Mutating a minibinder against an RNA 2',3'-cyclic phosphodiesterase

The target, an RNA 2',3'-cyclic phosphodiesterase from Geoalkalibacter: MSLRSFIAVPLPLELQQRILALQRDLAGVLDAVRWVKAEQIHLTLRFFPALPEECLDPVRETMLSVGNFHAPFRVEIGGLDAFPNLARPRVFWLGLTPEEPLLRLQQDLDEKLKMIGLGSDERPFRPHLTLGRARETRKISPARLAGYQNRVGETWSVTEMRCYQSRLTPAGAVHTCLFRAALGNAGSS

The starting binder, 67 residues long: MRTVDELFERLREFAKYSEEYKKLFRLFSRMSKEEQFEAWLYLGGADDETLDEDFRDWAKENGLIKQ

The predicted pose of the binder on its target:
């Protein structure tokens, strides 16, 4: 059997609450947006559309190994941005800075997953937090969003990775944490 | 995904491992270039873990699948 699963950096509860407040403010300025549930916002490091169950223990051990070699670090949550752009947004998102510790973590994880036979994602990793998706393409005046492009300013302390099973239901996705891996000096410093 | 080609490659990669994504990849591959571009306008910003759900929703809305 196989599991639809992913490895991610979870968003702490207090940041989830700040992001929910932002989404509510944005809902007053934007309409026709399908918002991501704040408790499900995370930074995905690797997605497995169908991970074989026999790979769960190797993945767990890989995550623990990767975690041991990366110290916890902090990133700041940026201001509102959109794909393809804020004038015709389809996906609303927040950037993360500095990106380099996240890039190193993701690259090490990807390399080690390749070593245990789970392939490599050679595409550029672009760290971001997805807030919601526009239901329709429409033009938006940039002035309506100007105050939201300033950095959110919240600091995210990255201390762990988690592996989730993802199940699709009529009410949306349900994520179940399968296991966790702490970053290095969080437990030894 | 910044281009239609990047969306194509993402679907192809996931199709190596998932029967659901094999179905989605075959659907996408049979679509006209115009249809693929229109799908990309909707899907290009999808996260990996939501891509299949978003594609099925788009395809249903556009009459390419039933349910």
């Amino acid at each position: 059997m196989s599991l639809r699963s992913f490895i991610a950096v979870p968003l702490p509860l207090e940041l989830q609450q700040r992001i929910l407040a932002l989404q509510r403010d944005l809902a007053g300025v934007l309409d026709a947006v399908r918002w991501v549930k704040a408790e499900q916002i995370h930074l995905t490091l690797r997605f497995f559309p169908a991970l074989p169950e026999e790979c769960l223990d190797p993945v767990r051990e890989t995550m623990l190994s990767v975690g041991n070699f990366h110290a916890p670090f902090r990133v700041e949550i940026g201001g509102l941005d959109a794909f393809p752009n804020l004038a015709r947004p389809r996906v609303f998102w927040l950037g993360l800075t500095p990106e380099e510790p996240l890039l190193r973590l993701q690259q090490d994880l990807d390399e080690k997953l390749k070593m245990i036979g789970l392939g490599s994602d050679e595409r550029p990793f672009r760290p971001h937090l997805t807030l919601g998706r526009a239901r329709e393409t429409r033009k938006i005046s940039p002035a309506r969003l100007a105050g939201y492009q300033n950095r959110v300013g919240e600091t995210w302390s990255v201390t762990e990775m988690r592996c989730y099973q993802s199940r699709l239901t009529p009410a949306g996705a349900v994520h179940t944490c399968l296991f966790r891996a702490a970053l290095g000096n969080a437990g030894s410093s | 995904m910044r281009t239609v080609d990047e969306l194509f490659e993402r679907l192809r990669e996931f199709a190596k491992y998932s029967e659901e994504y094999k179905k989605l990849f075959r659907l996408f591959s049979r679509m006209s270039k115009e249809e693929q571009f229109e799908a990309w306008l909707y899907l290009g910003g999808a996260d990996d873990e939501t891509l299949d759900e978003d594609f099925r929703d788009w395809a249903k809305e556009n009459g390419l699948i039933k349910q």

The target site combines polar strand residues (His42, Thr44, Thr130), hydrophobic residues (Phe6, Phe47, Pro49, Phe83) and many arginines, including Arg4, Arg34, Arg123 and Arg133. The binder meets it with an acidic stretch running into helix 4, and with aromatic side chains from its other helices.

All structures and binding outcomes here come from computation, and none has been measured. Each mutant is compared with the reference, the best design so far, and its mutations are kept only if it becomes the new reference.

What does S18N do in the loop after binder helix 1? Prediction: binding is reduced. Ser18 only grazes target Pro49 and Ala50, whereas Asn18 hydrogen bonds to the Pro49 backbone. However, binder Tyr21 stops packing against that proline, which may outweigh the new bond.

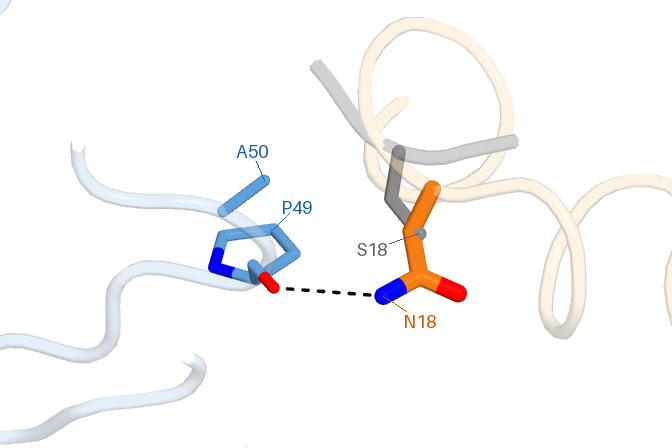
S18N near target Pro49 and Ala50, with the old side chain gray, the new one orange and target residues blue. In every panel, a dashed line is a polar contact in that particular model; a bond that most other predictions lack is treated as absent in the text.

How does D52F, in helix 4, fare? Prediction: binding is greatly reduced. Asp52 forms a salt bridge with target Arg4, which phenylalanine cannot do. The mutant has no reliable modelled placement, so the lost charge and the added bulk are both possible causes.

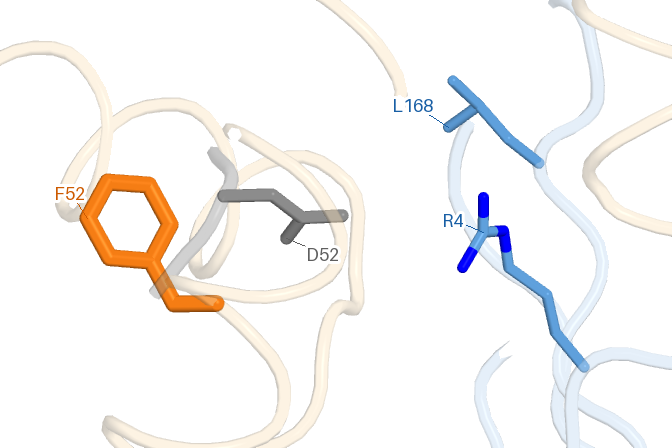
D52F with target Arg4 and Leu168.

What if helix 4 carries D48E and D52W? Prediction: this is a much poorer binder, with an uncertain pose. Asp48 lies against target Phe47 and pairs with Arg123, and glutamate keeps its charge while lengthening it. Tryptophan removes the bridge to target Arg4, as phenylalanine did, so D48E need not be responsible.

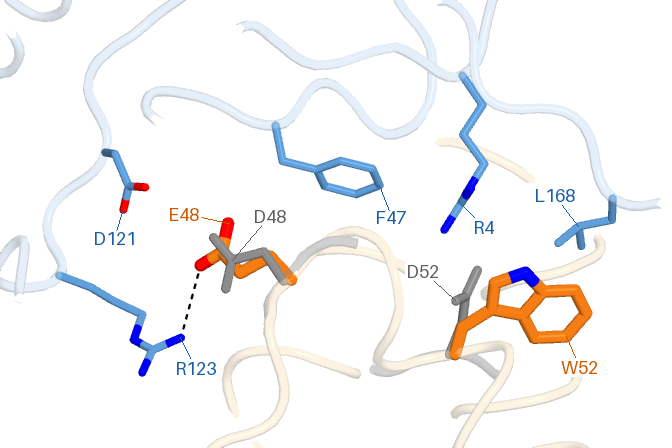
D48E and D52W with target Arg4, Phe47, Asp121 and Arg123.

What follows from R2P, near the N terminus, with F14M in helix 1? Prediction: binding is reduced. Pro2 removes a positive charge near target Arg126 but makes no lasting contact. Met14 covers target Phe47 and Pro49 as Phe14 did. Elsewhere, binder Glu38 gains a salt bridge, while Tyr21 loses its packing and Leu41 and Asp47 lose hydrogen bonds. Neither mutation can be singled out.

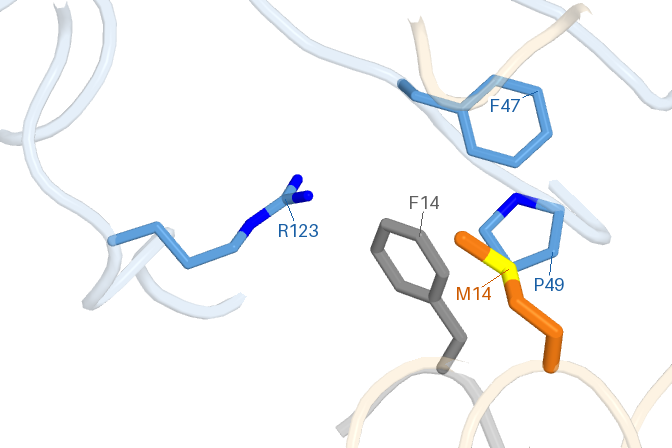
F14M with target Phe47, Pro49 and Arg123.

How do R10D, in helix 1, and S18G perform together? Prediction: the mutant is a poorer binder. Arg10 rests against target Arg123 despite their like charges, and Asp10 turns this into a salt bridge. Gly18, though, leaves the target, and binder Tyr21 again loses target Pro49. A flexible glycine may loosen this loop enough to cancel the better charge match.

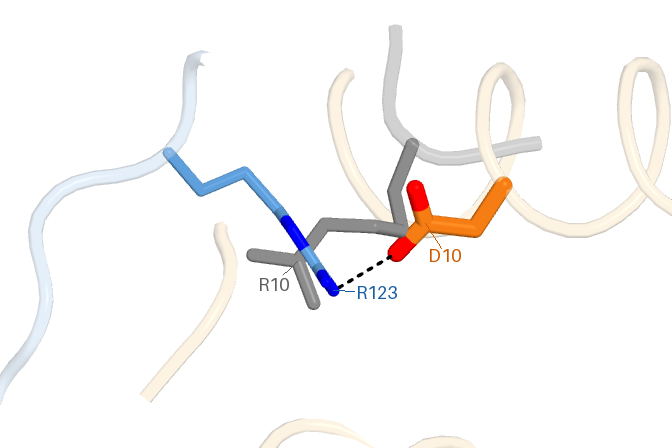
R10D with target Arg123.

What about M1S with F14M? Prediction: binding is reduced. Ser1 gives up the light contact of Met1 with target Phe83. Met14 keeps target Phe47 but misses Pro49, and binder Thr50 loses its hydrogen bond to target Arg133. Thinner hydrophobic packing is a possible explanation.

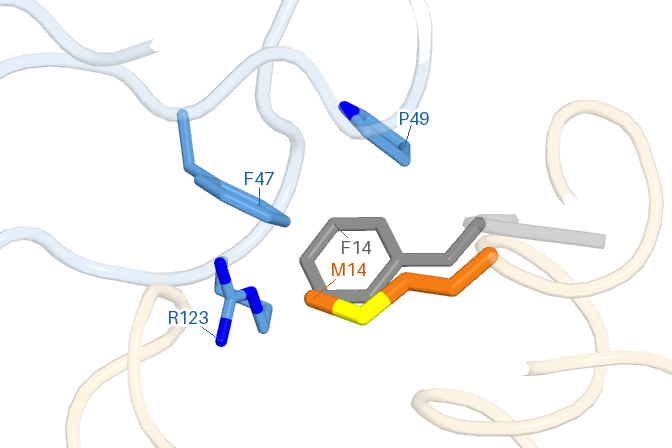
F14M with target Phe47, Pro49 and Arg123.

What happens with R2G and F14L? Prediction: binding falls sharply. Glycine removes the charge near target Arg126, and leucine replaces the ring against target Phe47 and Pro49. The mutant cannot be placed reliably, so contacts do not explain the loss.

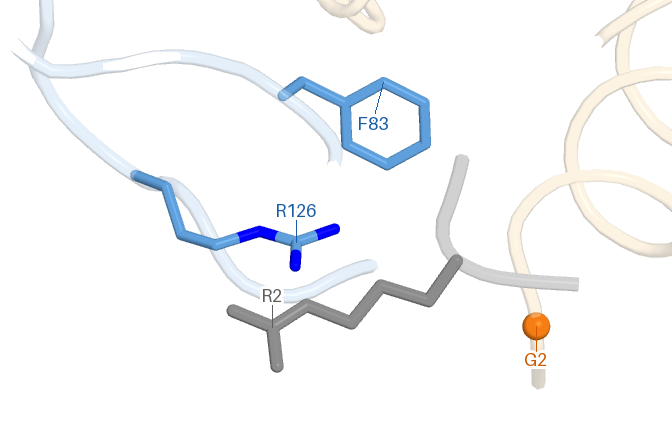
R2G, laid onto the reference's pose, with target Phe83 and Arg126.

What is the effect of F14I, Y17L, Y42L and D47Q together? Prediction: this is a far poorer binder, again without a dependable pose. Aliphatic side chains replace the rings beside target Phe47, Pro49 and Arg90. Loop residue Asp47, which hydrogen bonds to target His128 and Thr130 and pairs with Arg133, loses its charge. Any of these changes could contribute.

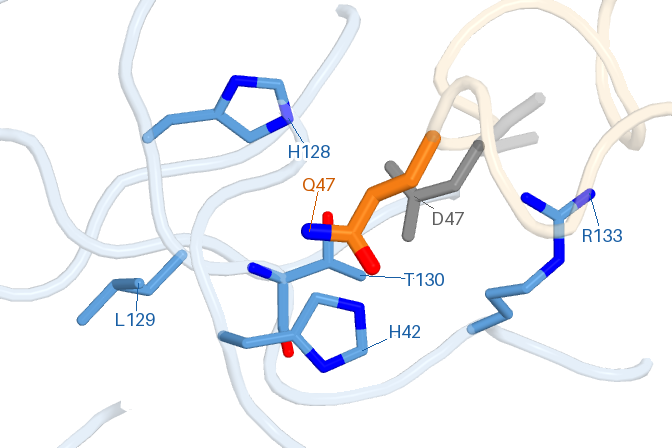
D47Q with target His42, His128, Thr130 and Arg133.

And Y17V, in helix 1, with D47Q? Prediction: binding is improved, and this mutant becomes the reference. Val17 packs against target Pro49 and Ala50, which Tyr17 only brushed. Gln47 trades the aspartate's partners for hydrogen bonds to the backbone of target His42 and Thr44, and to Thr44 itself. A longer amide that both donates and accepts hydrogen bonds plausibly suits this strand, though the two mutations share the credit.

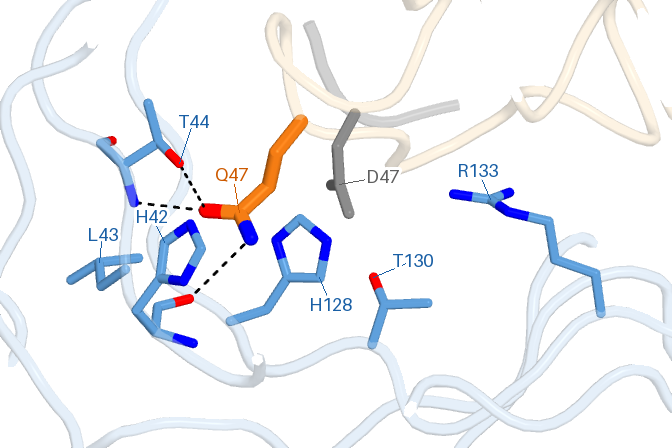
D47Q with target His42, Thr44, His128, Thr130 and Arg133.

What does F14L do alone in this reference? Prediction: binding is improved, so Leu14 is carried forward. It keeps target Phe47 but loses Pro49, while binder Leu41 gains packing on target Arg90 and binder Glu53 on target Gly172. Other contacts disappear, so the reason is not obvious. Given its earlier result with R2G, leucine's benefit probably depends on the surrounding sequence.

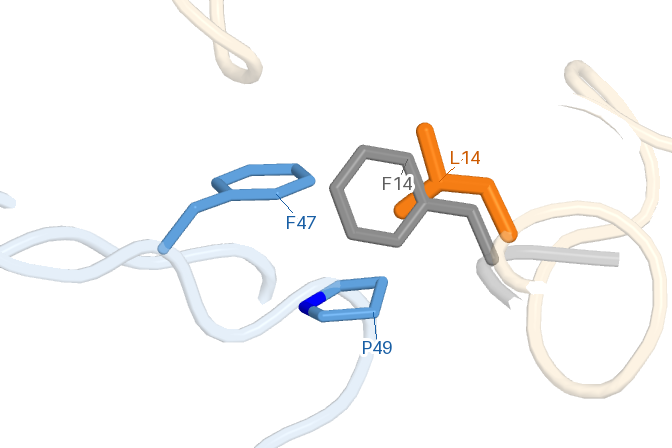
F14L with target Phe47 and Pro49.

How does R2M combine with W40Y, in helix 3? Prediction: binding is essentially unchanged, and the reference stays. Met2 removes the like charge near target Arg126 but hardly reaches it. Tyr40 packs on target Phe83 as Trp40 did, so one aromatic ring seems to stand in for the other.

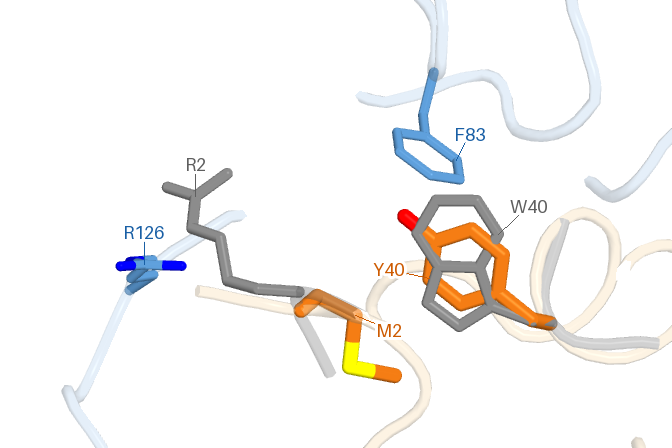
W40Y and R2M with target Phe83 and Arg126.

What comes of R30Q, M31L, W40Y and G44I? Prediction: this is a better binder, and it becomes the reference. Binder positions 30 and 31 stay clear of the target, and Tyr40 now leaves target Phe83. Ile44, in the loop after helix 3, packs on that ring and keeps the glycine's backbone hydrogen bond to target Arg133. Binder Arg2 also reaches target Phe83, and binder Glu6 pairs with target Arg126. The added hydrophobic side chain at 44 is a plausible contributor, but it is not tested alone.

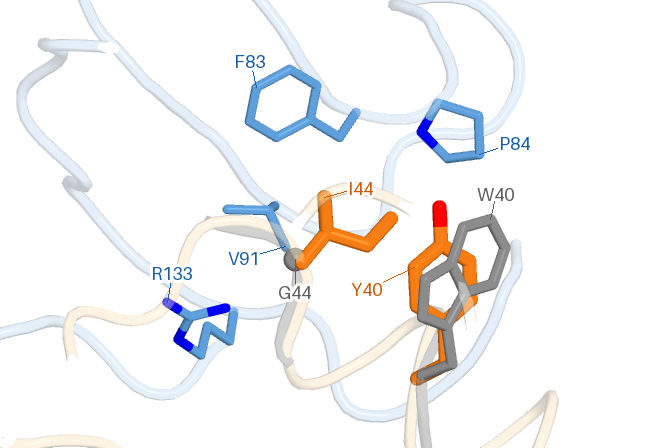
G44I and W40Y with target Phe83, Pro84, Val91 and Arg133.

What do E6W, in helix 1, and L41Q, in helix 3, bring? Prediction: binding is greatly reduced. Trp6 exchanges the salt bridge with target Arg126 for packing on Arg123. Leu41 sits against target Pro84 and Arg90, whereas polar Gln41 only skims Arg90 and Val91. The losses of charge pairing and nonpolar contact may both matter.

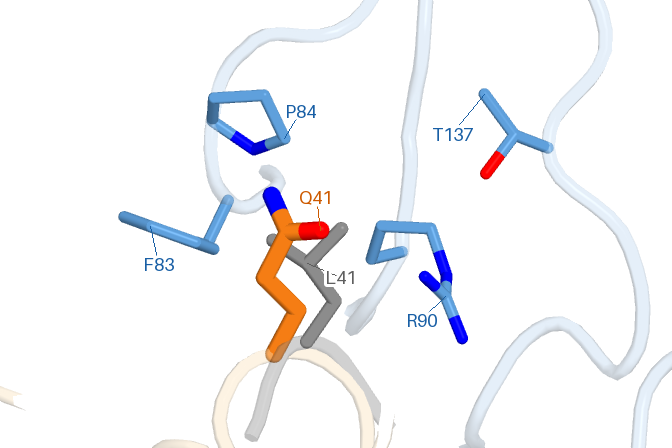
L41Q with target Phe83, Pro84, Arg90 and Thr137.

How does helix 4 respond to E49D and E53L? Prediction: the mutant is a much poorer binder. Asp49 keeps the glutamate's contacts, including hydrogen bonds to target His42 and Thr44 and packing on Phe6 and Phe47. Leu53 rests on target Leu168, giving up packing on Gly172 and Ala173 and a hydrogen bond to the Ala173 backbone. Binder Glu6 also loses its salt bridge. These losses may explain the drop, but the shorter acid at 49 could also be strained.

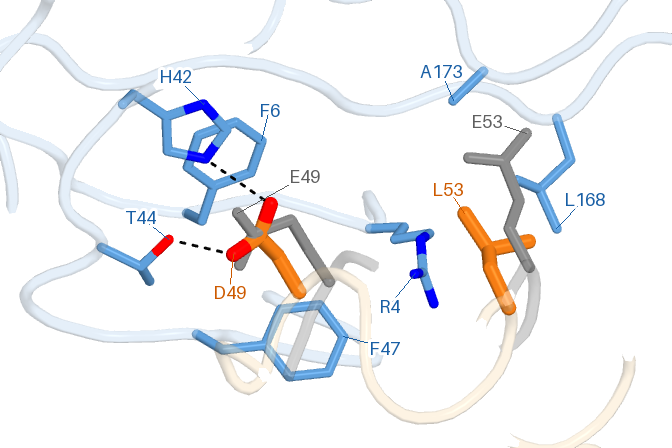
E49D and E53L with target Phe6, His42, Thr44, Phe47, Leu168 and Ala173.

What does R2P do by itself? Prediction: binding is reduced. Arg2 here packs against target Phe83 and Arg126, while Pro2 only grazes Arg126, and binder Glu6 loses its bridge to that residue. In this setting, the long side chain's packing seems to outweigh its like charge.

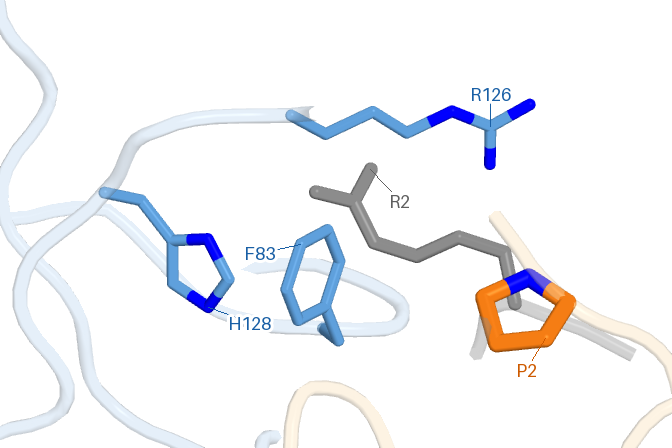
R2P with target Phe83, Arg126 and His128.

The best design carries F14L, Y17V, R30Q, M31L, W40Y, G44I and D47Q. It is a far better predicted binder than the start, and its interface is modelled with confidence.

Its sequence: MRTVDELFERLRELAKVSEEYKKLFRLFSQLSKEEQFEAYLYLIGAQDETLDEDFRDWAKENGLIKQ

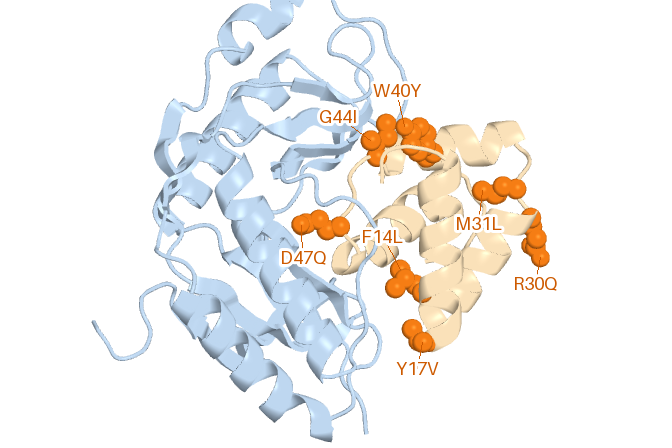
The final complex, with the target pale blue, the binder pale orange and side chains that differ from the start as orange spheres.

For this target, the predictions favor a polar core of binder Gln47 and Glu49, hydrogen bonding to target His42 and Thr44. Around it they favor acids facing target arginines: binder Glu6 with Arg126, Glu38 with Arg90, Asp48 with Arg123, and Asp54 and Asp57 with Arg34. Binder Glu53 adds a hydrogen bond to the target's Ala173 backbone. Aliphatic side chains suit the hydrophobic patches, with binder Leu14 and Val17 at target Phe47 and Pro49, and binder Leu41 and Ile44 at target Pro84 and Phe83.

The predictions disfavor aromatic rings at binder position 52, proline at 2 and asparagine at 18. With less certainty, because the mutations come in pairs, they also disfavor E6W with L41Q, E49D with E53L, and R10D with S18G.